# Designing a minibinder against ATP synthase subunit delta

The target is ATP synthase subunit delta from the FCB group, possibly a single domain of it: MNAPEVVRRYAATLLEAAAELKSEAQVQADVERLQATLEVSAELSSCLRNRLMDSQVHRSLLESLFAGKVQPLTLNFLLLLAERRRAGLLPEILAAFTDLFDARQGILQAEVRSAVELSEEQREQLRQRLEVYTGKQVRLSARVDSSLKGGAIAQVGDTVFDGSLVRHLQRLQEQLAGALATHR

The starting minibinder: SVEVISVFQDEDGEWVVRVRDENGEEKDLDDEDLMSFLEKNPLIVADKDDNLYFAYVKDGEFEIKEIRFPQ

In silico complex, binder last:
């Protein structure tokens, strides 16, 4: 079985197991914790991809880092990956799980590229405006793209929004909030 | 307090959970101990052909489901 097929099978199995336990949201929160940890630790990511390492080393490492910090289902899934010598596929499996989770929940994935880093408040406001515009929940990820001279580009599914549209959505919401606050 | 060493199918196709207890002794969980373990530790397990199953307890009963992926 090739790696993309393994990734999809393991991600889909975790999602179905989580659904049966009515814990999809909790398992997705665990996935986000795992992704964040892998993003900040290149050493951990490199270790898990090291095929020369004994599977028991991968198992012990994952248990040491995540026992008591994720759902039991999530932890036992990580340990299964180590036992099957598939810990190196963890980043791909987590991304595939998020894709399947979002599809099941009707969540649109949005990527925002901006010339300067957006504040947390700006990201939350943009996420909310995209939710109003699309009528769906939105998962927002943001990155800085210094090649942009100003503004931002948002991609939501197959739709790309230019910086002026994104800025206009923000301004419209601020105008509505201001109008309500000055009620008379 | 027990460490799960392995999860596998025996010759009859029955799932076995092998553990190491606090004393370092290895044993296979019997039906009652397996039920108690699964209540707190639902598992995704793989057979020798990499078919995936979900083993858990629902309403006081053991459940095992094969998770199939469309081709």
């Amino acid at each position: 079985m090739n790696a993309p097929e393994v990734v999809r099978r393991y991600a889909a199995t975790l999602l179905e197991a989580a659904a049966e336990l009515k814990s999809e949201a909790q398992v997705q929160a665990d996935v986000e914790r795992l992704q964040a940890t892998l993003e900040v630790s290149a050493e951990l990511s490199s270790c898990l991809r090291n095929r020369l390492m004994d599977s028991q080393v991968h198992r012990s490492l994952l248990e040491s880092l995540f026992a008591g910090k994720v759902q039991p289902l999530t932890l036992n899934f990580l340990l299964l990956l180590a036992e099957r010598r598939r810990a190196g596929l963890l980043p791909e499996i987590l991304a595939a799980f998020t894709d399947l989770f979002d599809a099941r929940q009707g969540i649109l994935q949005a990527e925002v590229r901006s010339a300067v880093e957006l504040s947390e408040e700006q990201r939350e406001q943009l996420r909310q405006r995209l939710e109003v515009y699309t009528g769906k929940q939105v998962r927002l990820s943001a990155r800085v793209d210094s090649s942009l001279k100003g503004g931002a580009i948002a991609q939501v599914g197959d739709t790309v929004f230019d910086g002026s549209l994104v800025r206009h959505l923000q301004r419209l919401q601020e105008q509505l909030a201001g109008a309500l606050a000055t009620h008379r | 307090s027990v460490e799960v060493i392995s999860v596998f199918q025996d010759e009859d196709g029955e799932w076995v959970v092998r553990v190491r207890d606090e004393n370092g002794e290895e044993k296979d969980l019997d039906d009652e101990d397996l039920m108690s373990f699964l209540e707190k530790n639902p598992l995704i397990v793989a057979d020798k052909d990499d078919n995936l199953y979900f083993a858990y307890v629902k309403d006081g009963e053991f459940e095992i489901k094969e998770i199939r992926f469309p081709q």

All structures and binding changes here are computed predictions, not measurements.

## Round 1: Asp47Glu + Phe69Leu

The binder's Asp47 grazes target Arg84, while its loop residue Phe69 rests against target Arg8 and Arg9. Predicted affinity falls sharply, and the starting design remains the incumbent. No reliable complex emerges. Leucine may cover the arginines less well than a flat ring, but either replacement could be responsible.

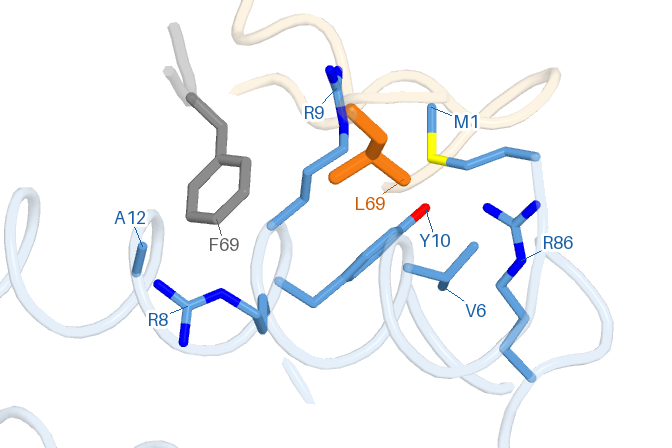
Phe69Leu, overlaid on the earlier pose, near target Arg8 and Arg9, with the old side chain gray, the new one orange and target residues blue. In every panel, a dashed line is a polar contact in that particular model; a bond that most other predictions lack is treated as absent in the text.

## Round 2: Phe54Trp

Phe54, on binder strand 5, sits against target Ala17, Glu20, Leu21 and Leu73. The replacement is predicted to be severely damaging and is dropped. The model cannot place this variant convincingly, perhaps because the double ring is too bulky for this patch.

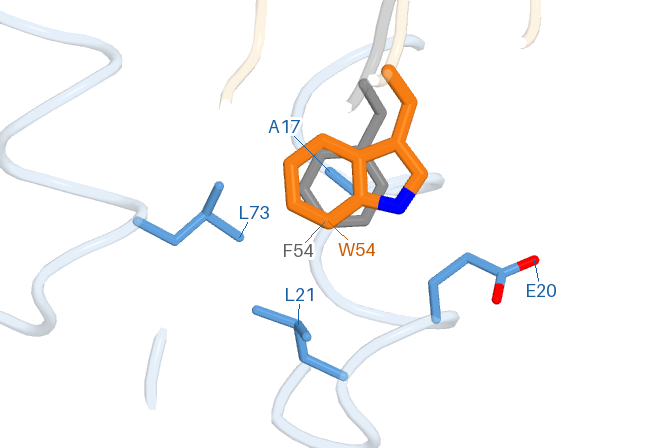
Phe54Trp beside target Ala17, Glu20, Leu21 and Leu73.

## Round 3: Pro42Asp + Asp50Tyr

Binder Pro42 touches target Leu21 and hydrogen-bonds through its backbone to Asn76. Binder Asp50 forms salt bridges with target Arg84 and Arg86 and hydrogen bonds with Arg9 and Tyr10. The pair is expected to reduce affinity greatly, so the incumbent stays. With the pose uncertain, two explanations remain plausible: a charge added beside a leucine, and a charge removed from among arginines.

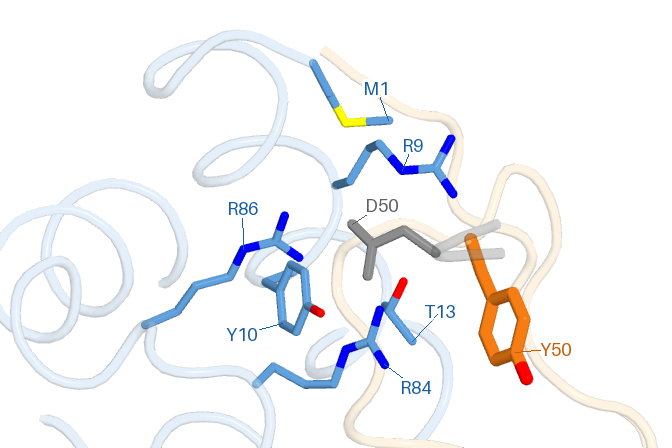
Asp50Tyr, overlaid on the earlier pose, near target Arg9, Tyr10, Arg84 and Arg86.

## Round 4: Asn51Pro

Asn51, on binder strand 5, only brushes target Arg9. Predicted affinity falls, and the replacement is discarded. No dependable pose results. Proline lacks a backbone amide hydrogen and may distort the strand between the binder's Asp50 and Leu52, both of which contact the target.

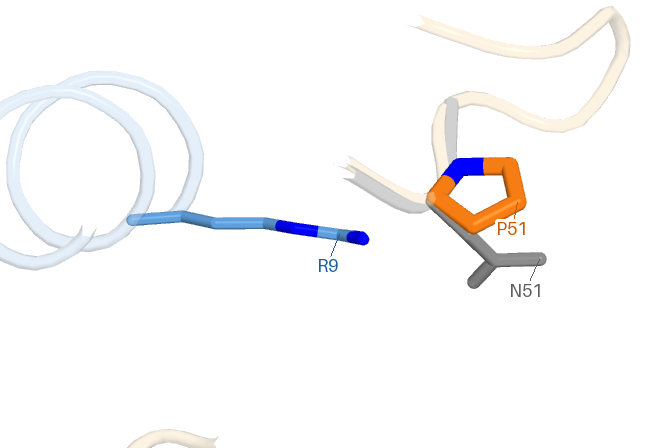
Asn51Pro near target Arg9.

## Round 5: Phe54Tyr + Phe69Ile

Binder Phe54 occupies the patch around target Ala17 and Leu21, and binder Phe69 lies against target Arg8 and Arg9. This combination is predicted to be highly damaging, leaving the incumbent in place. The binding arrangement is unresolved. An added hydroxyl may crowd position 54, or the ring at 69 may be missed.

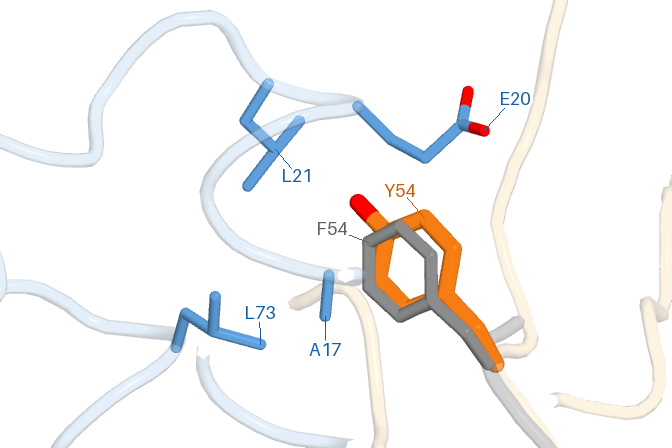
Phe54Tyr beside target Ala17, Glu20, Leu21 and Leu73.

## Round 6: Phe54Leu + Tyr56Trp

Along strand 5 from binder Phe54 and its largely nonpolar patch, Tyr56 leans on target Glu20 and hydrogen-bonds to it. Together the replacements are expected to enhance affinity, and the variant becomes the incumbent.

Leu54 keeps target Ala17, Glu20 and Leu21 but not Leu73, while Trp56 gives up the hydrogen bond and covers both Glu20 and Leu21. Binder Lys58 loses its salt bridge to target Glu20, and binder Leu52 its contact with target Arg9. Broader coverage of target Leu21 may outweigh these losses, though neither replacement is tested alone.

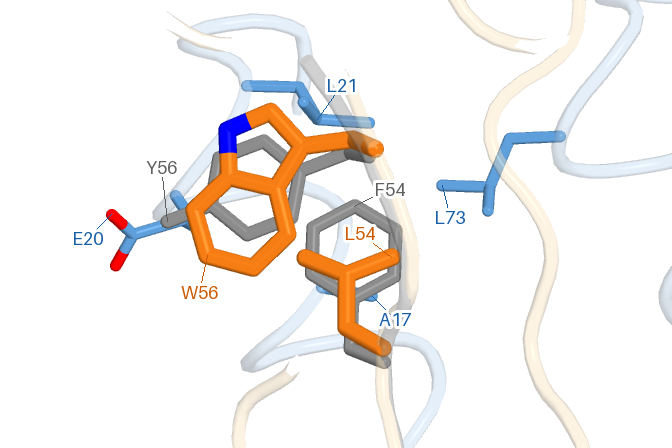
Phe54Leu + Tyr56Trp against target Ala17, Glu20, Leu21 and Leu73.

## Round 7: Glu3Val + Glu25Asn

In the incumbent, Glu3 on strand 1 lies against the like charge of target Glu63, and binder Glu25 makes no lasting contact. The pair is predicted to be tolerated, with essentially no change, and is not kept. Val3 still touches target Glu63, Asn25 stays clear, and binder Leu52 regains target Arg9. Removing the repulsion apparently achieves little here.

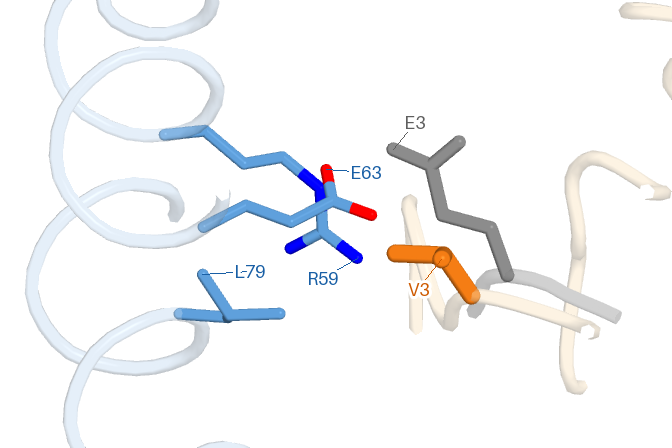
Glu3Val near target Arg59, Glu63 and Leu79.

## Round 8: Asn41Thr + Ala46Ser + Lys48Glu + Trp56Tyr

Binder Asn41 skims target Pro72 and Asn76. Binder Ala46 rests on target Arg84, which Lys48 grazes, and binder Trp56 covers target Glu20 and Leu21. Predicted affinity falls steeply, and the incumbent holds. No credible pose is found. Less coverage of target Leu21 could contribute, but the four effects cannot be separated.

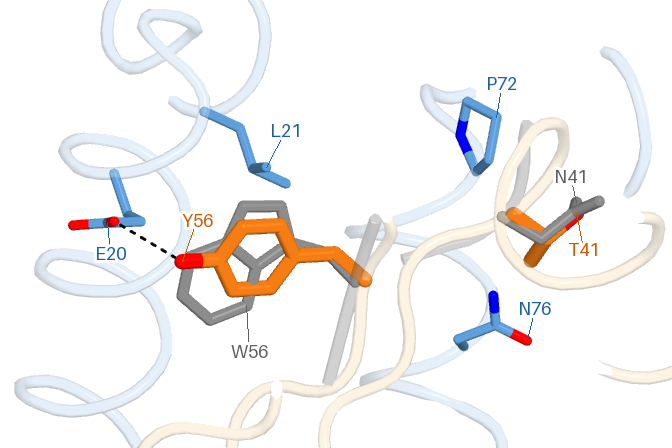
Trp56Tyr + Asn41Thr near target Glu20, Leu21, Pro72 and Asn76.

## Round 9: Glu3Gln + Lys40Met + Asn51Met + Ile67Val

Binder Glu3 adjoins target Glu63, while binder Lys40 and Asn51 lightly touch target Pro72 and Arg9, respectively. Binder Ile67 lies on target Thr13 and Glu16. The set is expected to reduce affinity drastically and is rejected. Shortening Ile67 might loosen the packing, but without a trustworthy complex the cause stays open.

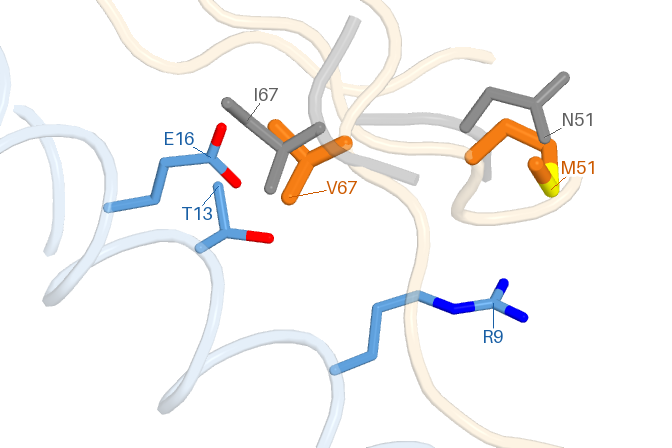
Ile67Val + Asn51Met near target Arg9, Thr13 and Glu16.

## Round 10: Glu3Val + Val4Pro + Asn41Gly + Leu43Val

Next to binder Glu3, which faces target Glu63, Val4 makes a backbone hydrogen bond to target Arg59. Binder Asn41 skims target Pro72 and Asn76, and binder Leu43 rests on Asn76. These replacements are predicted to be advantageous, and all four enter the new incumbent.

Val3 now meets target Arg59 and Leu79, and Pro4 just reaches Glu83. Gly41 and Val43 keep their predecessors' partners. Binder Ser1 gains a hydrogen bond to target Glu63, and target Glu83 gains packing from binder Ile5 and a salt bridge from binder Arg20. The binder's Ala46 contact with target Arg84 and Asp50 hydrogen bond to target Tyr10 disappear. Strand 1 seems to settle into a more favorable position, and round 7 suggests that Glu3Val is not enough to explain the gain.

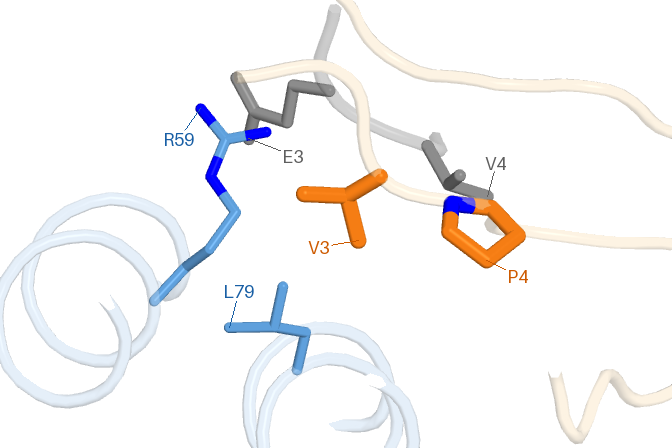
Glu3Val + Val4Pro near target Arg59 and Leu79, with the old binder overlaid on the new pose.

## Round 11: Asp50Leu

Binder Asp50 now pairs with target Arg9, Arg84 and Arg86, and its backbone hydrogen-bonds to Arg9. Predicted affinity falls a long way, so aspartate stays. Leu50 merely grazes target Arg84, and binder Leu52 loses target Arg9. This single replacement suggests that the arginine cluster needs a negative partner, consistent with round 3.

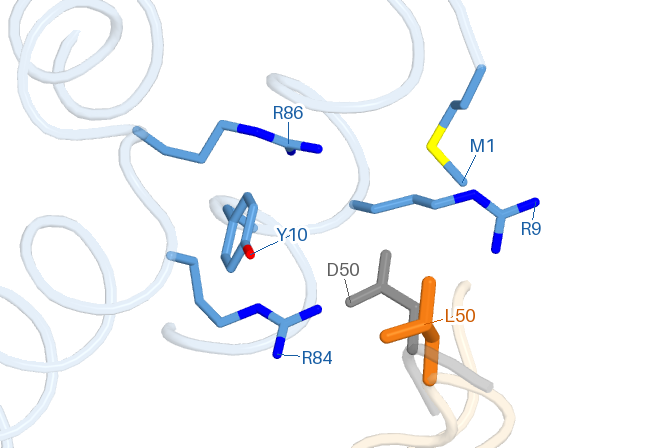
Asp50Leu among target Arg9, Tyr10, Arg84 and Arg86.

## Round 12: Leu52His

Leu52, on binder strand 5, nestles against target Arg9, Tyr10 and Thr13. Histidine is expected to enhance affinity and is carried forward. It keeps these partners and adds a hydrogen bond to Thr13. Binder Lys65 also gains packing on target Glu20, while binder Val3 leaves target Leu79. A ring that both packs and hydrogen-bonds probably suits this partly polar site.

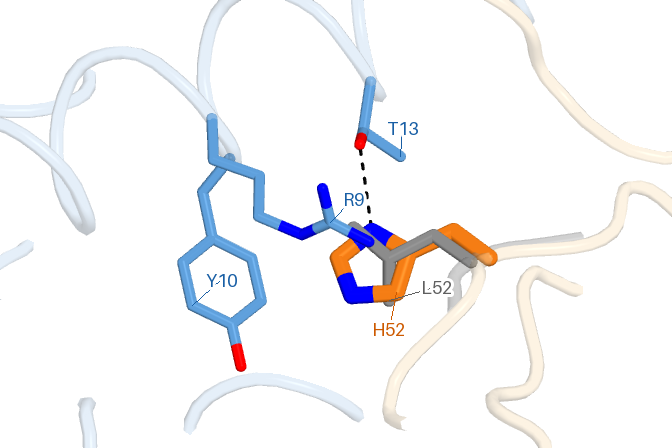
Leu52His against target Arg9, Tyr10 and Thr13.

## Round 13: Lys40Ser

Lys40, in the binder's helix, makes only glancing contact with target Pro72. The replacement is predicted to be very damaging and is not adopted. Ser40 has no steady partner. The binder's Val3, Lys65 and Phe69 lose packing on target Glu83, Glu20 and Thr13, respectively, although Val3 regains target Leu79. The local contacts do not explain so large an effect.

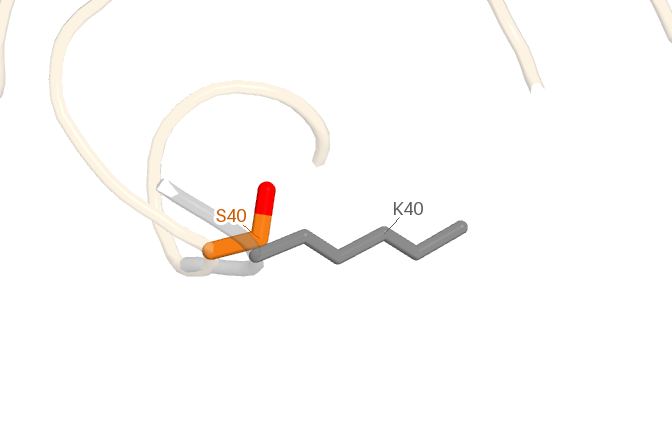
Lys40Ser, with no target residue close enough to draw.

## Round 14: Val3Tyr + Ile44Asn + Lys65Asn + Phe69Ser

Binder Val3 touches target Arg59 and Glu83, and Ile44 on strand 4 sits among target Thr13, Ala17, Leu73 and Leu80. Binder Lys65 forms a salt bridge with target Glu20, while binder Phe69 spans target Arg9, Ala12, Thr13 and Glu16. Predicted affinity falls heavily, and the incumbent stands. The model finds no convincing pose. Polar asparagine in the nonpolar site at 44 is one suspect, alongside the lost charge and ring.

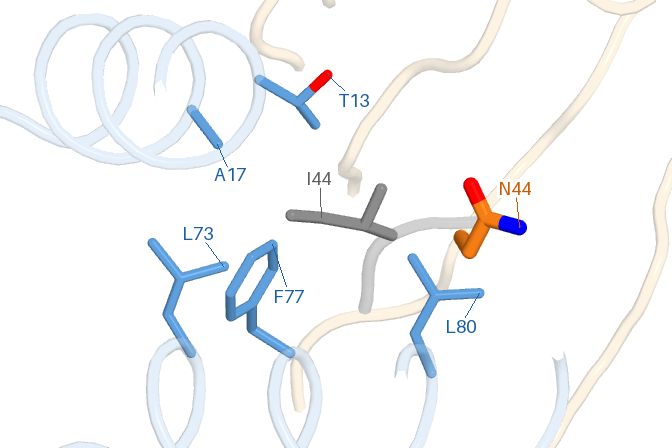
Ile44Asn, overlaid on the earlier pose, among target Thr13, Ala17, Leu73, Phe77 and Leu80.

## Round 15: Trp15Tyr + His52Leu + Leu54Phe + Trp56Tyr

Binder Trp15 has no stable target contact. Binder His52 hydrogen-bonds to target Thr13, Leu54 touches target Ala17, Glu20 and Leu21, and Trp56 covers the latter two. Predicted affinity is about level, and the incumbent is retained.

Tyr15 stays clear, Leu52 touches target Tyr10 and Thr13, Phe54 keeps leucine's partners, and Tyr56 hydrogen-bonds to target Glu20. Binder Ala46 and Asp50 recover contacts with target Arg84 and Tyr10, respectively, while binder Val3 loses target Glu83. Undoing rounds 6 and 12 costs little here, so their benefits may depend on the surrounding sequence.

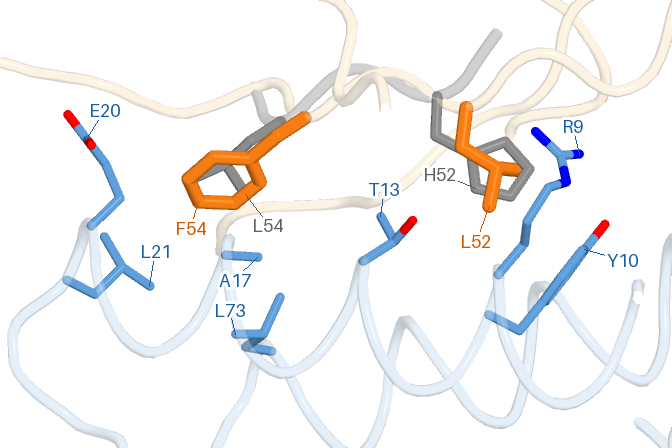
Leu54Phe + His52Leu near target Tyr10, Thr13, Ala17, Glu20 and Leu21.

## Round 16: Val3His + Pro42Val + His52Lys + Pro70Asn

Binder Val3 lies on target Arg59 and Glu83, and binder Pro42 contacts target Leu21, Leu73 and Asn76. Binder His52 sits by target Arg9, Tyr10 and Thr13, and binder Pro70 touches target Glu16. The group is expected to reduce affinity substantially and is set aside. The pose is uncertain. Lysine might be repelled by target Arg9, and losing the prolines might loosen their loops.

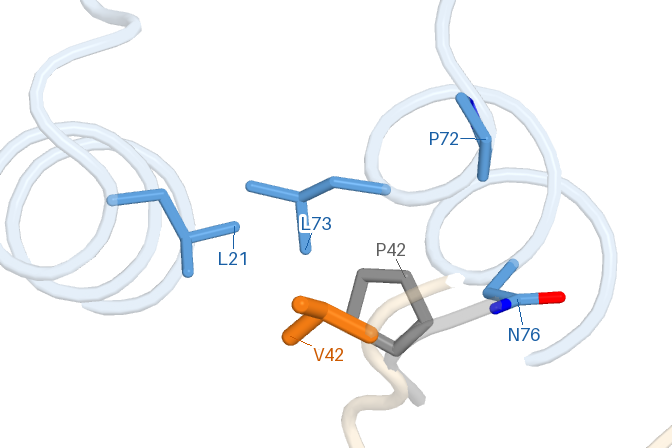
Pro42Val near target Leu21, Pro72, Leu73 and Asn76.

## What the predictions favor

The best design comes from round 12 and carries Glu3Val + Val4Pro + Asn41Gly + Leu43Val + Leu52His + Phe54Leu + Tyr56Trp. Its interface is modelled with confidence, and its predicted affinity is far above the starting design's.

Its sequence: SVVPISVFQDEDGEWVVRVRDENGEEKDLDDEDLMSFLEKGPVIVADKDDNHYLAWVKDGEFEIKEIRFPQ

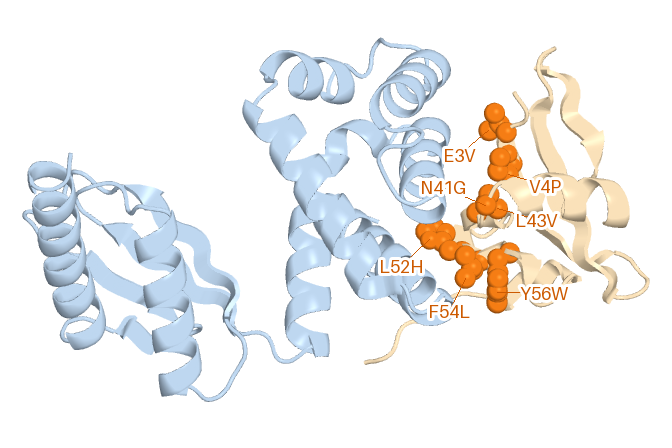
The final complex, with the target pale blue, the binder pale orange and side chains that differ from the start as orange spheres.

The predictions favor nonpolar packing on the target's helices around Ala17, Leu21, Leu73 and Leu80, supplied by binder Pro42, Ile44 and Leu54. Position 54 accepts leucine or phenylalanine, with an aromatic residue nearby at 56. Binder Ile67, Phe69 and Pro70 extend the packing around target Thr13 and Glu16, and Val3 and Ile5 reach target Glu83.

Around this packing, the models favor complementary polar groups: a negative charge at binder position 50 for the target's arginines, and histidine at 52 for target Thr13, although leucine can serve there. Binder Arg20 and Lys65 supply positive partners for target Glu83 and Glu20, respectively.

The clearest things to avoid are removing the binder's charge at 50, placing tryptophan at 54 or proline at 51, and trimming Lys40 to serine. Keeping binder Pro42, Ile44, Ile67 and Phe69 also looks prudent, though each is replaced only alongside other residues.